# Mutating a minibinder against a rhodanese domain-containing protein

The target was a rhodanese domain-containing protein from an Actinomycetota bacterium, possibly a single domain of it.

Target sequence: MDIEFNKGRIDKDELKQAIEEKEVKVVEVMPASEYENGHIKSALNIEPSKIKDLAPKLLKKDDNIVVYCKDLTCLQSPFLVRWLRERGYKKVLDYEEGKADWKAAGYPMDYGKQP

Starting binder sequence: DQERDYLERVREFLRIIKELFKYILENANFDDDQQLELLDFWMKVERFITENRGSENFEEIFEKIFKEFLKRIRKLIKKSKQD

Structure prediction before any mutation:
Amino acid sequence: MDIEFNKGRIDKDELKQAIEEKEVKVVEVMPASEYENGHIKSALNIEPSKIKDLAPKLLKKDDNIVVYCKDLTCLQSPFLVRWLRERGYKKVLDYEEGKADWKAAGYPMDYGKQP
Amino acid sequence: DQERDYLERVREFLRIIKELFKYILENANFDDDQQLELLDFWMKVERFITENRGSENFEEIFEKIFKEFLKRIRKLIKKSKQD
Repeated sequence: MDIEFNKGRIDKDELKQAIEEKEVKVVEVMPASEYENGHIKSALNIEPSKIKDLAPKLLKKDDNIVVYCKDLTCLQSPFLVRWLRERGYKKVLDYEEGKADWKAAGYPMDYGKQP
Repeated sequence: DQERDYLERVREFLRIIKELFKYILENANFDDDQQLELLDFWMKVERFITENRGSENFEEIFEKIFKEFLKRIRKLIKKSKQD
């Protein structure tokens, strides 16, 4: 699929397709305990306080990256998208409706510490 | 209906604090470390509120959190001006 990174956002159906086609790295920016209790299948976990250390280890500047948190009430998802873009990560989208939207749709999730 | 009014006040306080965090993140001249510290503090505040919203003394606890938020912001602003 063609991902439009200049629009800044991605919905659950576009994200699901992008994951199935292995076109994106998906990053949950919730505390590790929330990630372990259920995350989008294949998602990595980067807590905001650890992003300076973990982003260069887990992400490449030219990666297609999708960031999400729990739902529309989160501040960290849109902030960390901007944070990444300012540091040269050029293809970053916000899945704003987050994990709650994904779970409500019945889309694939994993549990525990692994993606 | 005192309980309904109480929960609405809690929700309104959460909204106000969230908007202040957002405004400060967007408009303060903070460096990266200060911005990440504030965001991490917001995550802790949000988690604490979620875990304790049914607590009998929640309104008092929430007031203390808001005062700590203001103290943290003043400290960050003071540090920014000294650098």

All structures and outcomes here were computed, not measured, and real binding may differ.

1. The first design made E26D, L39F and E46D in the starting binder. E26, on helix 1, had no steady partner. On helix 2, L39 lay against target P48, L75, Q76 and F79, and E46 formed a salt bridge with target K70. Predicted binding was essentially unchanged, and the mutations were dropped. D26 gained a salt bridge to target R82, D46 kept the one to K70, and F39 traded L75 for target I51, so gains and losses may have cancelled.

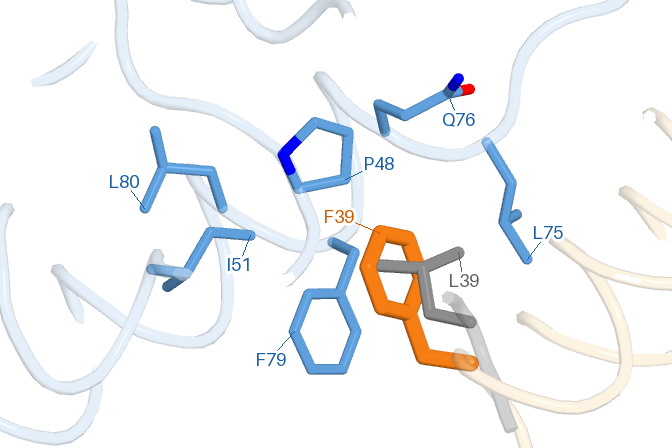
L39F, with the old side chain in gray, the new one in orange, and target residues including P48, I51, L75, Q76 and F79 in blue. Only one of the repeated predictions is pictured each time, with dashes for its possible hydrogen bonds; the description keeps to bonds found in a majority of the models.

2. D32I, D33G and D40S replaced three acids on helix 2. D32 had paired with target R87, D33 had paired with target K52, and D40 had touched target S49. The design ranked worse than the start. It could not be placed confidently on the target, so the loss of the salt bridges is only a plausible cause.

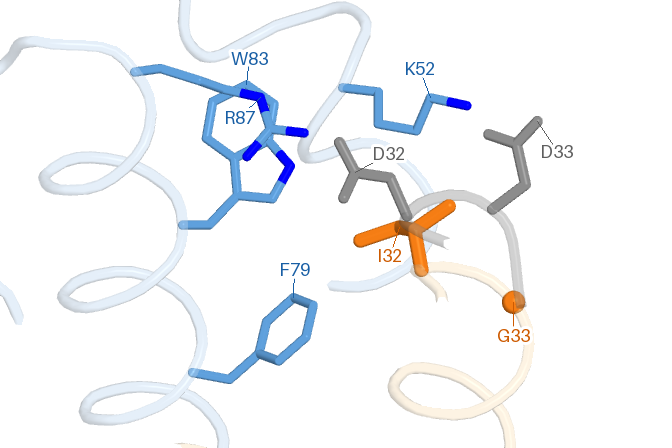
D32I and D33G beside target K52, F79, W83 and R87.

3. Next came L25V, L36V and D40S. L25 on helix 1 had grazed target F79, while on helix 2 L36 sat among target P48, I51, K52 and W83, and D40 met S49. This was a poorer predicted binder than the start, with no reliable placement. Valine may have been too short at position 36, but the mutations were not tested separately.

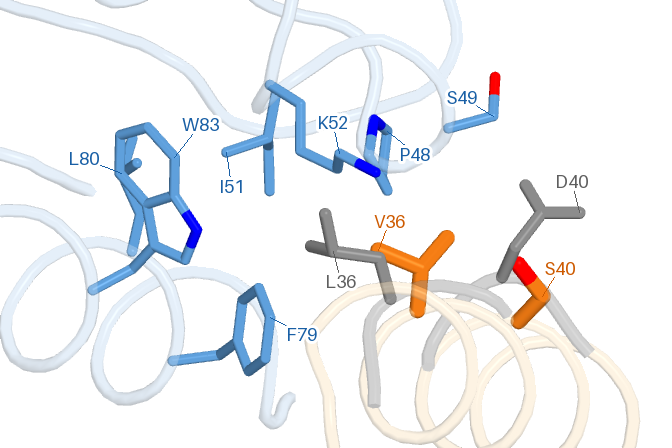
L36V and D40S with target P48, S49, I51, K52 and W83.

4. L36F alone put an aromatic ring where leucine had met target P48, I51, K52 and W83. Predicted binding improved, making this the best design so far. F36 added target S49 and F79 to its neighbors and gave up W83. The larger ring probably filled this mostly nonpolar patch more completely.

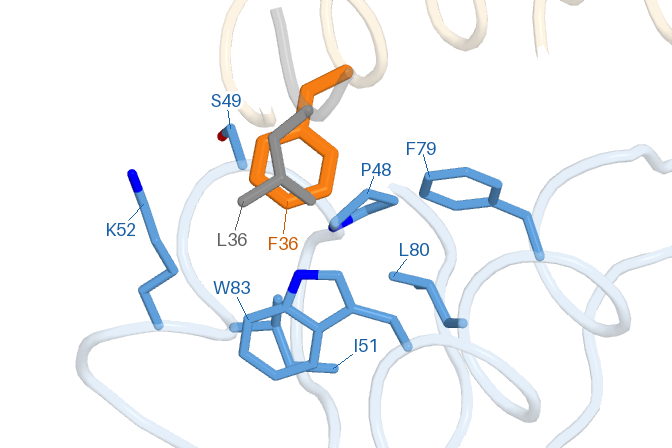
L36F among target P48, S49, I51, K52, F79 and W83.

5. R15L, E26D and D32E were added to the L36F design. On helix 1, R15 had no stable contact and E26 only brushed target R82. D32 lay against target K52 and W83, hydrogen-bonded to W83 and paired with R87. The combination scored above its parent and was carried forward. L15 now rested on target L72 and T73, D26 formed a salt bridge with R82, and E32 kept both polar interactions. New nonpolar burial and an added charge pair could each have helped, although E26D had also appeared in design 1 without a net gain.

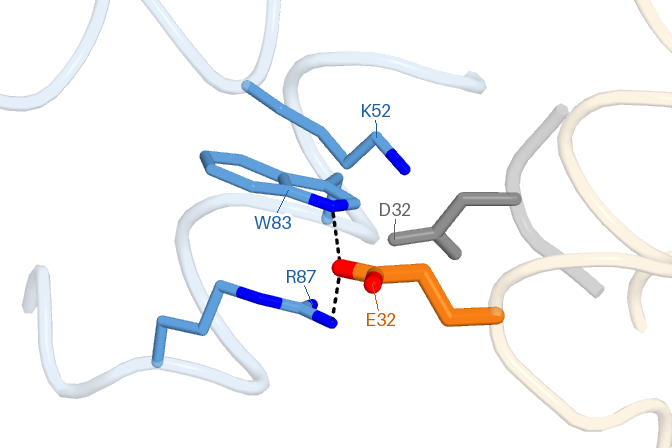
D32E with target K52, W83 and R87.

6. F13Y, L20F and K22I all fell on helix 1. F13 and L20 made no lasting target contact, and K22 lay against target L75 and P78. The design ranked better and became the best design so far. I22 kept the same partners, while Y13 and F20 stayed off the interface. Hydrogen bonds appeared from binder K18 to the backbone of target C74 and from binder Q35 to target E86. Isoleucine plausibly suited a leucine and proline surface better than lysine did, though the other mutations may have adjusted helix packing.

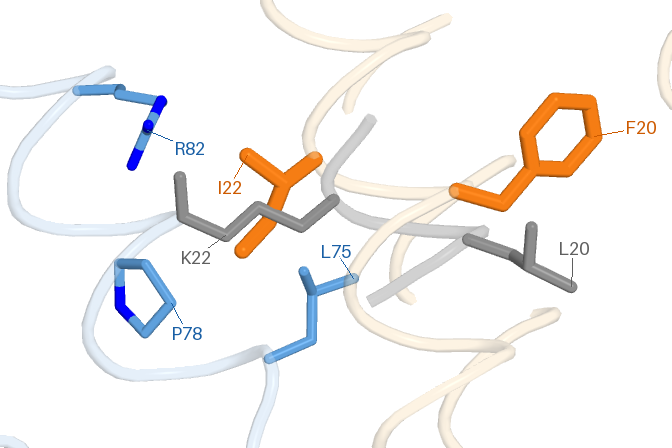
K22I and L20F, shown with target L75, P78 and R82.

7. W42D, T50D and F69H were made in design 6. W42 on helix 2 had covered target C74 and L75, whereas T50 on helix 2 and F69 on helix 3 had no regular target partner. Predicted binding was reduced. D42 still reached L75 but lost C74. A small charged group was probably a poor substitute for the indole ring there, although the other mutations could have disturbed the fold.

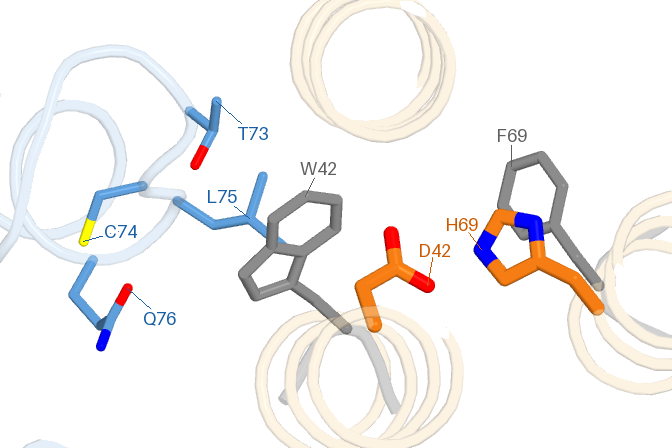
W42D and F69H, shown with target T73, C74, L75 and Q76.

8. R11F, L14G and W42D changed two helix 1 residues that had touched target T73, along with the tryptophan over target C74 and L75. The result scored below design 6. F11 reached target L72 as well as T73, but G14 hardly met T73, and D42 again lost C74. Both designs containing W42D fell back, which suggests a role for the tryptophan without isolating it.

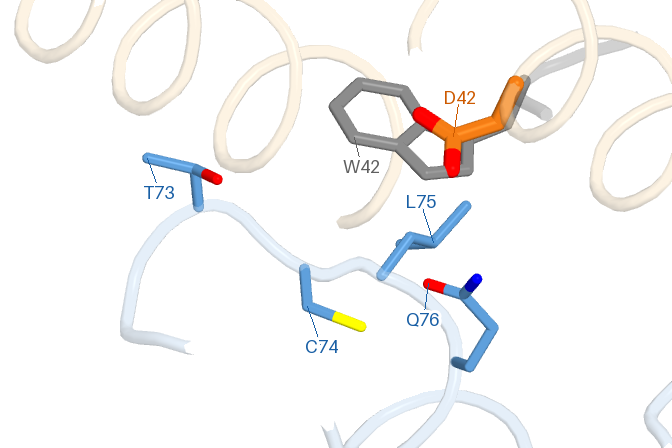
W42D next to target T73, C74, L75 and Q76.

9. F21H exchanged the helix 1 phenylalanine resting on target L75 for histidine. This single mutation gave a far poorer predicted binder than design 6. H21 still touched L75, and binder Q35 lost its hydrogen bond to target E86. The contacts alone hardly explain so large a drop. Most likely, a polar ring was costly to bury against leucine.

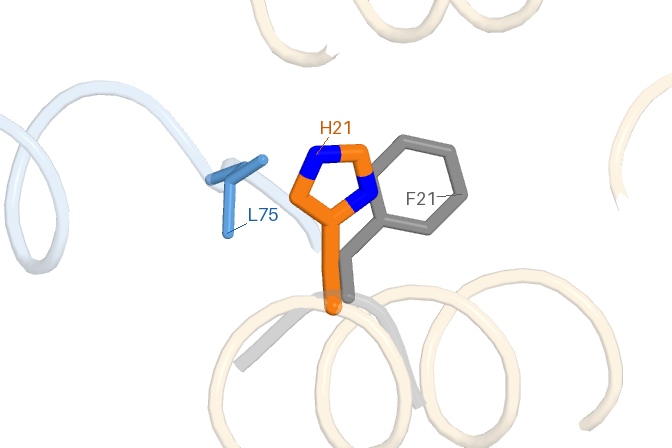
F21H beside target L75.

10. L15N, I22V and F36A altered both interface helices. L15 had contacted target L72 and T73, I22 target L75 and P78, and F36 target I51, K52, F79 and W83. The design ranked far worse than design 6, and no dependable complex emerged. All three mutations removed nonpolar surface. Design 4 makes the missing ring a suspect, but its share is unknown.

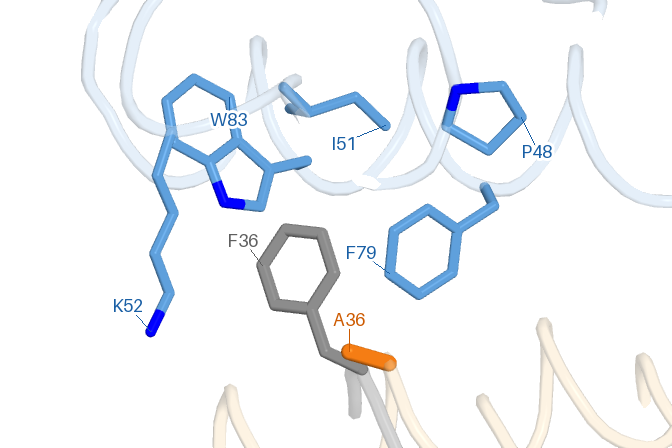
F36A with target P48, I51, K52, F79 and W83.

11. L14G was combined with T50D and, at the binder's C terminus, D83N. Of the old residues, only L14 had a steady contact, with target T73. Predicted binding fell far below that of design 6. D50 gained a salt bridge to target K70, yet G14 barely reached T73, and binder R11, L15 and K18 all lost their packing against it. Glycine, which lacks a side chain and favors helices poorly, may have loosened this stretch of helix 1.

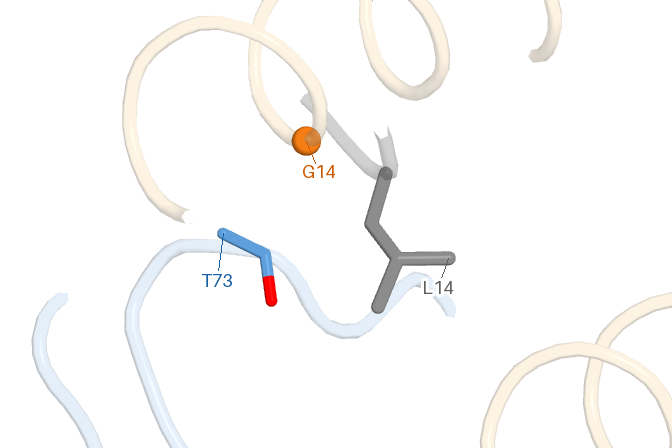
L14G beside target T73.

12. D1S, D40G and E46A removed three acids. D1 at the N terminus and D40 on helix 2 had no steady contact in design 6, while E46 paired with target K70. The ranking stayed about level, so design 6 was kept. None of the new residues engaged the target, which suggests the K70 salt bridge contributed little, as is common for exposed charge pairs.

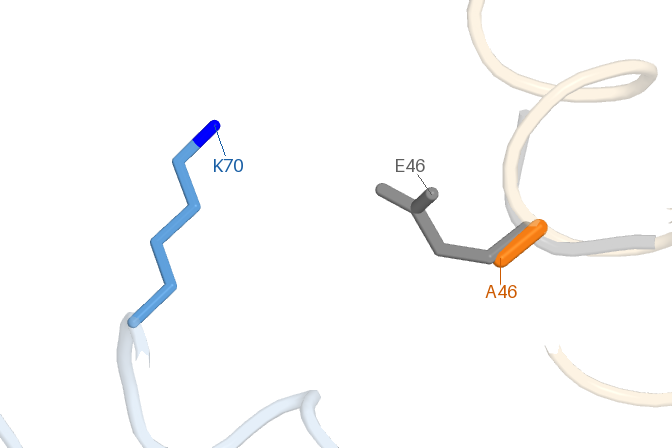
E46A with target K70.

13. L14T, Q35L and F36M came next. L14 had touched target T73, Q35 had lain on target F79 and hydrogen-bonded to E86, and F36 had met target I51, K52, F79 and W83. This design scored far below the best design so far. T14 kept its partner, but L35 lost the hydrogen bond and only skimmed F79, and M36 retained F79 alone. A looser fit of helix 2 is the likely reason, with no single mutation isolated.

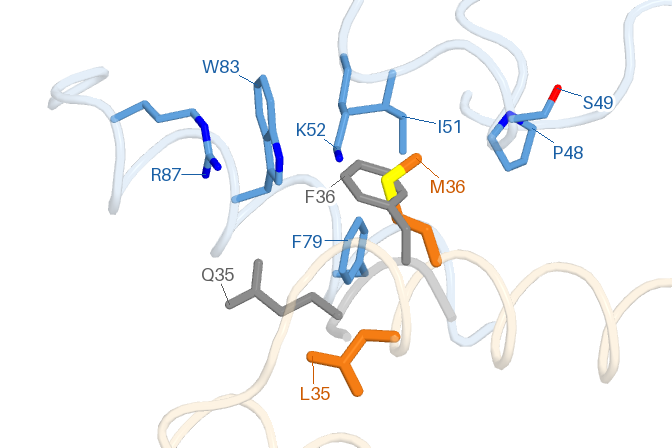
F36M and Q35L with target residues including I51, K52, F79 and W83.

14. E8A changed a helix 1 residue with no persistent target contact. Predicted binding was about the same, and design 6 stayed in place. A8 made no steady contact either, as expected for a position outside the interface.

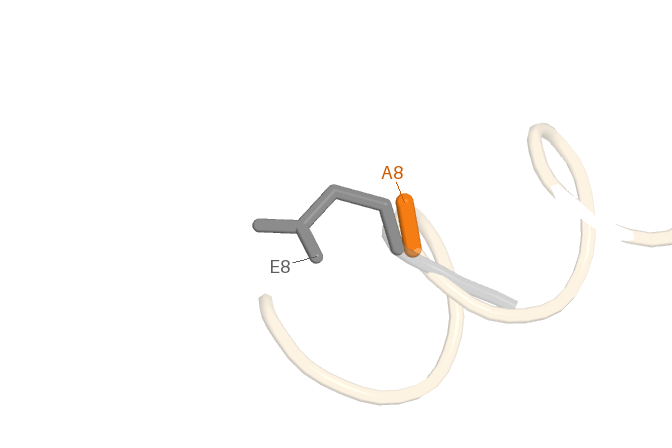
E8A, with no target residue close enough to be drawn.

15. E32L replaced the glutamate that lay against target K52, hydrogen-bonded to W83 and paired with R87. Relative to design 6, predicted binding was greatly reduced. L32 touched K52 and W83 but could make neither polar interaction. Since this was the only mutation, the carboxylate appears to have mattered much more than nonpolar contact at this site.

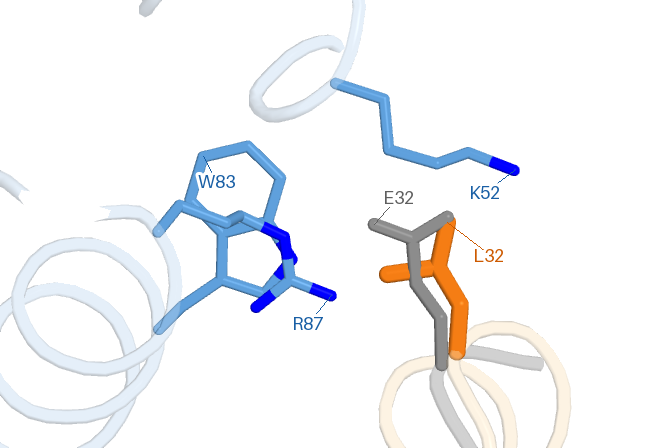
E32L beside target K52, W83 and R87.

16. L14S, I22W and M43I were made together. L14 had contacted target T73, I22 target L75 and P78, and M43, on helix 2, target P48 and Q76. The design was a poorer predicted binder than design 6. S14 and I43 kept their partners, and W22 extended to target F79 and R82. However, binder L15 lost target L72, and binder Q35 lost its bond to target E86. The bulky tryptophan may have shifted the binder, though the other mutations could also have been responsible.

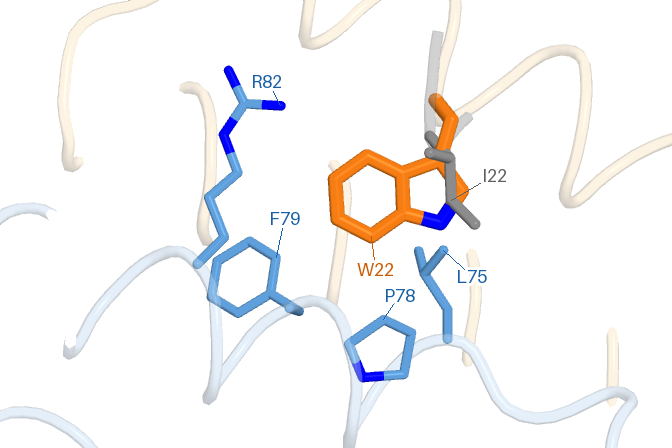
I22W with target L75, P78, F79 and R82.

The best design overall was design 6, which carried F13Y, R15L, L20F, K22I, E26D, D32E and L36F. It ranked far better than the start and had a confidently predicted interface.

Final binder sequence: DQERDYLERVREYLLIIKEFFIYILDNANFDEDQQFELLDFWMKVERFITENRGSENFEEIFEKIFKEFLKRIRKLIKKSKQD

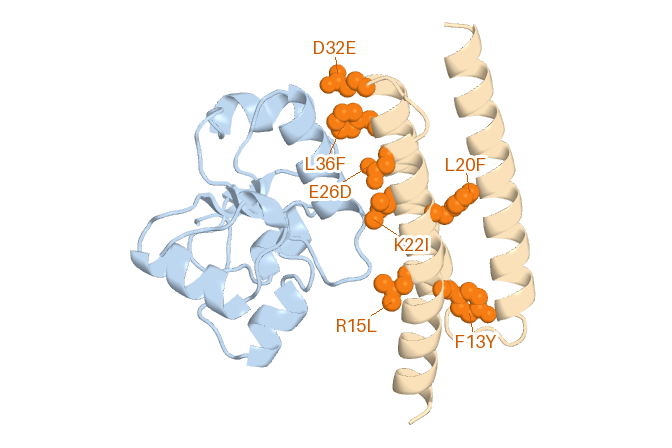
The whole final complex, with the target in pale blue, the binder in pale orange and the side chains that differ from the start as orange spheres.

For this target, the predictions favored two helices presenting a nonpolar face with polar anchors at its edge. Single mutations gave the clearest preferences: phenylalanine at binder position 36 against target I51, K52, F79 and W83, phenylalanine at 21 against target L75, and an acid at 32 to engage target W83 and R87.

Combined mutations gave weaker support to leucines at binder positions 14 and 15 by the target's L72 and T73 loop, isoleucine at 22 over target L75 and P78, and tryptophan at 42 over target C74 and L75. The favored model also had binder K18 bonded to the backbone of that loop, binder D26 paired with target R82, and binder Q35 bonded to target E86. Binder positions 1, 8, 40 and 46 tolerated change in that design.

The predictions disfavored removing the acid at 32 or putting a polar ring at 21, and, less certainly, glycine at 14, aspartate at 42 or a smaller side chain at 36. An extra salt bridge or a wider-reaching side chain did not ensure a better rank when other contacts were lost.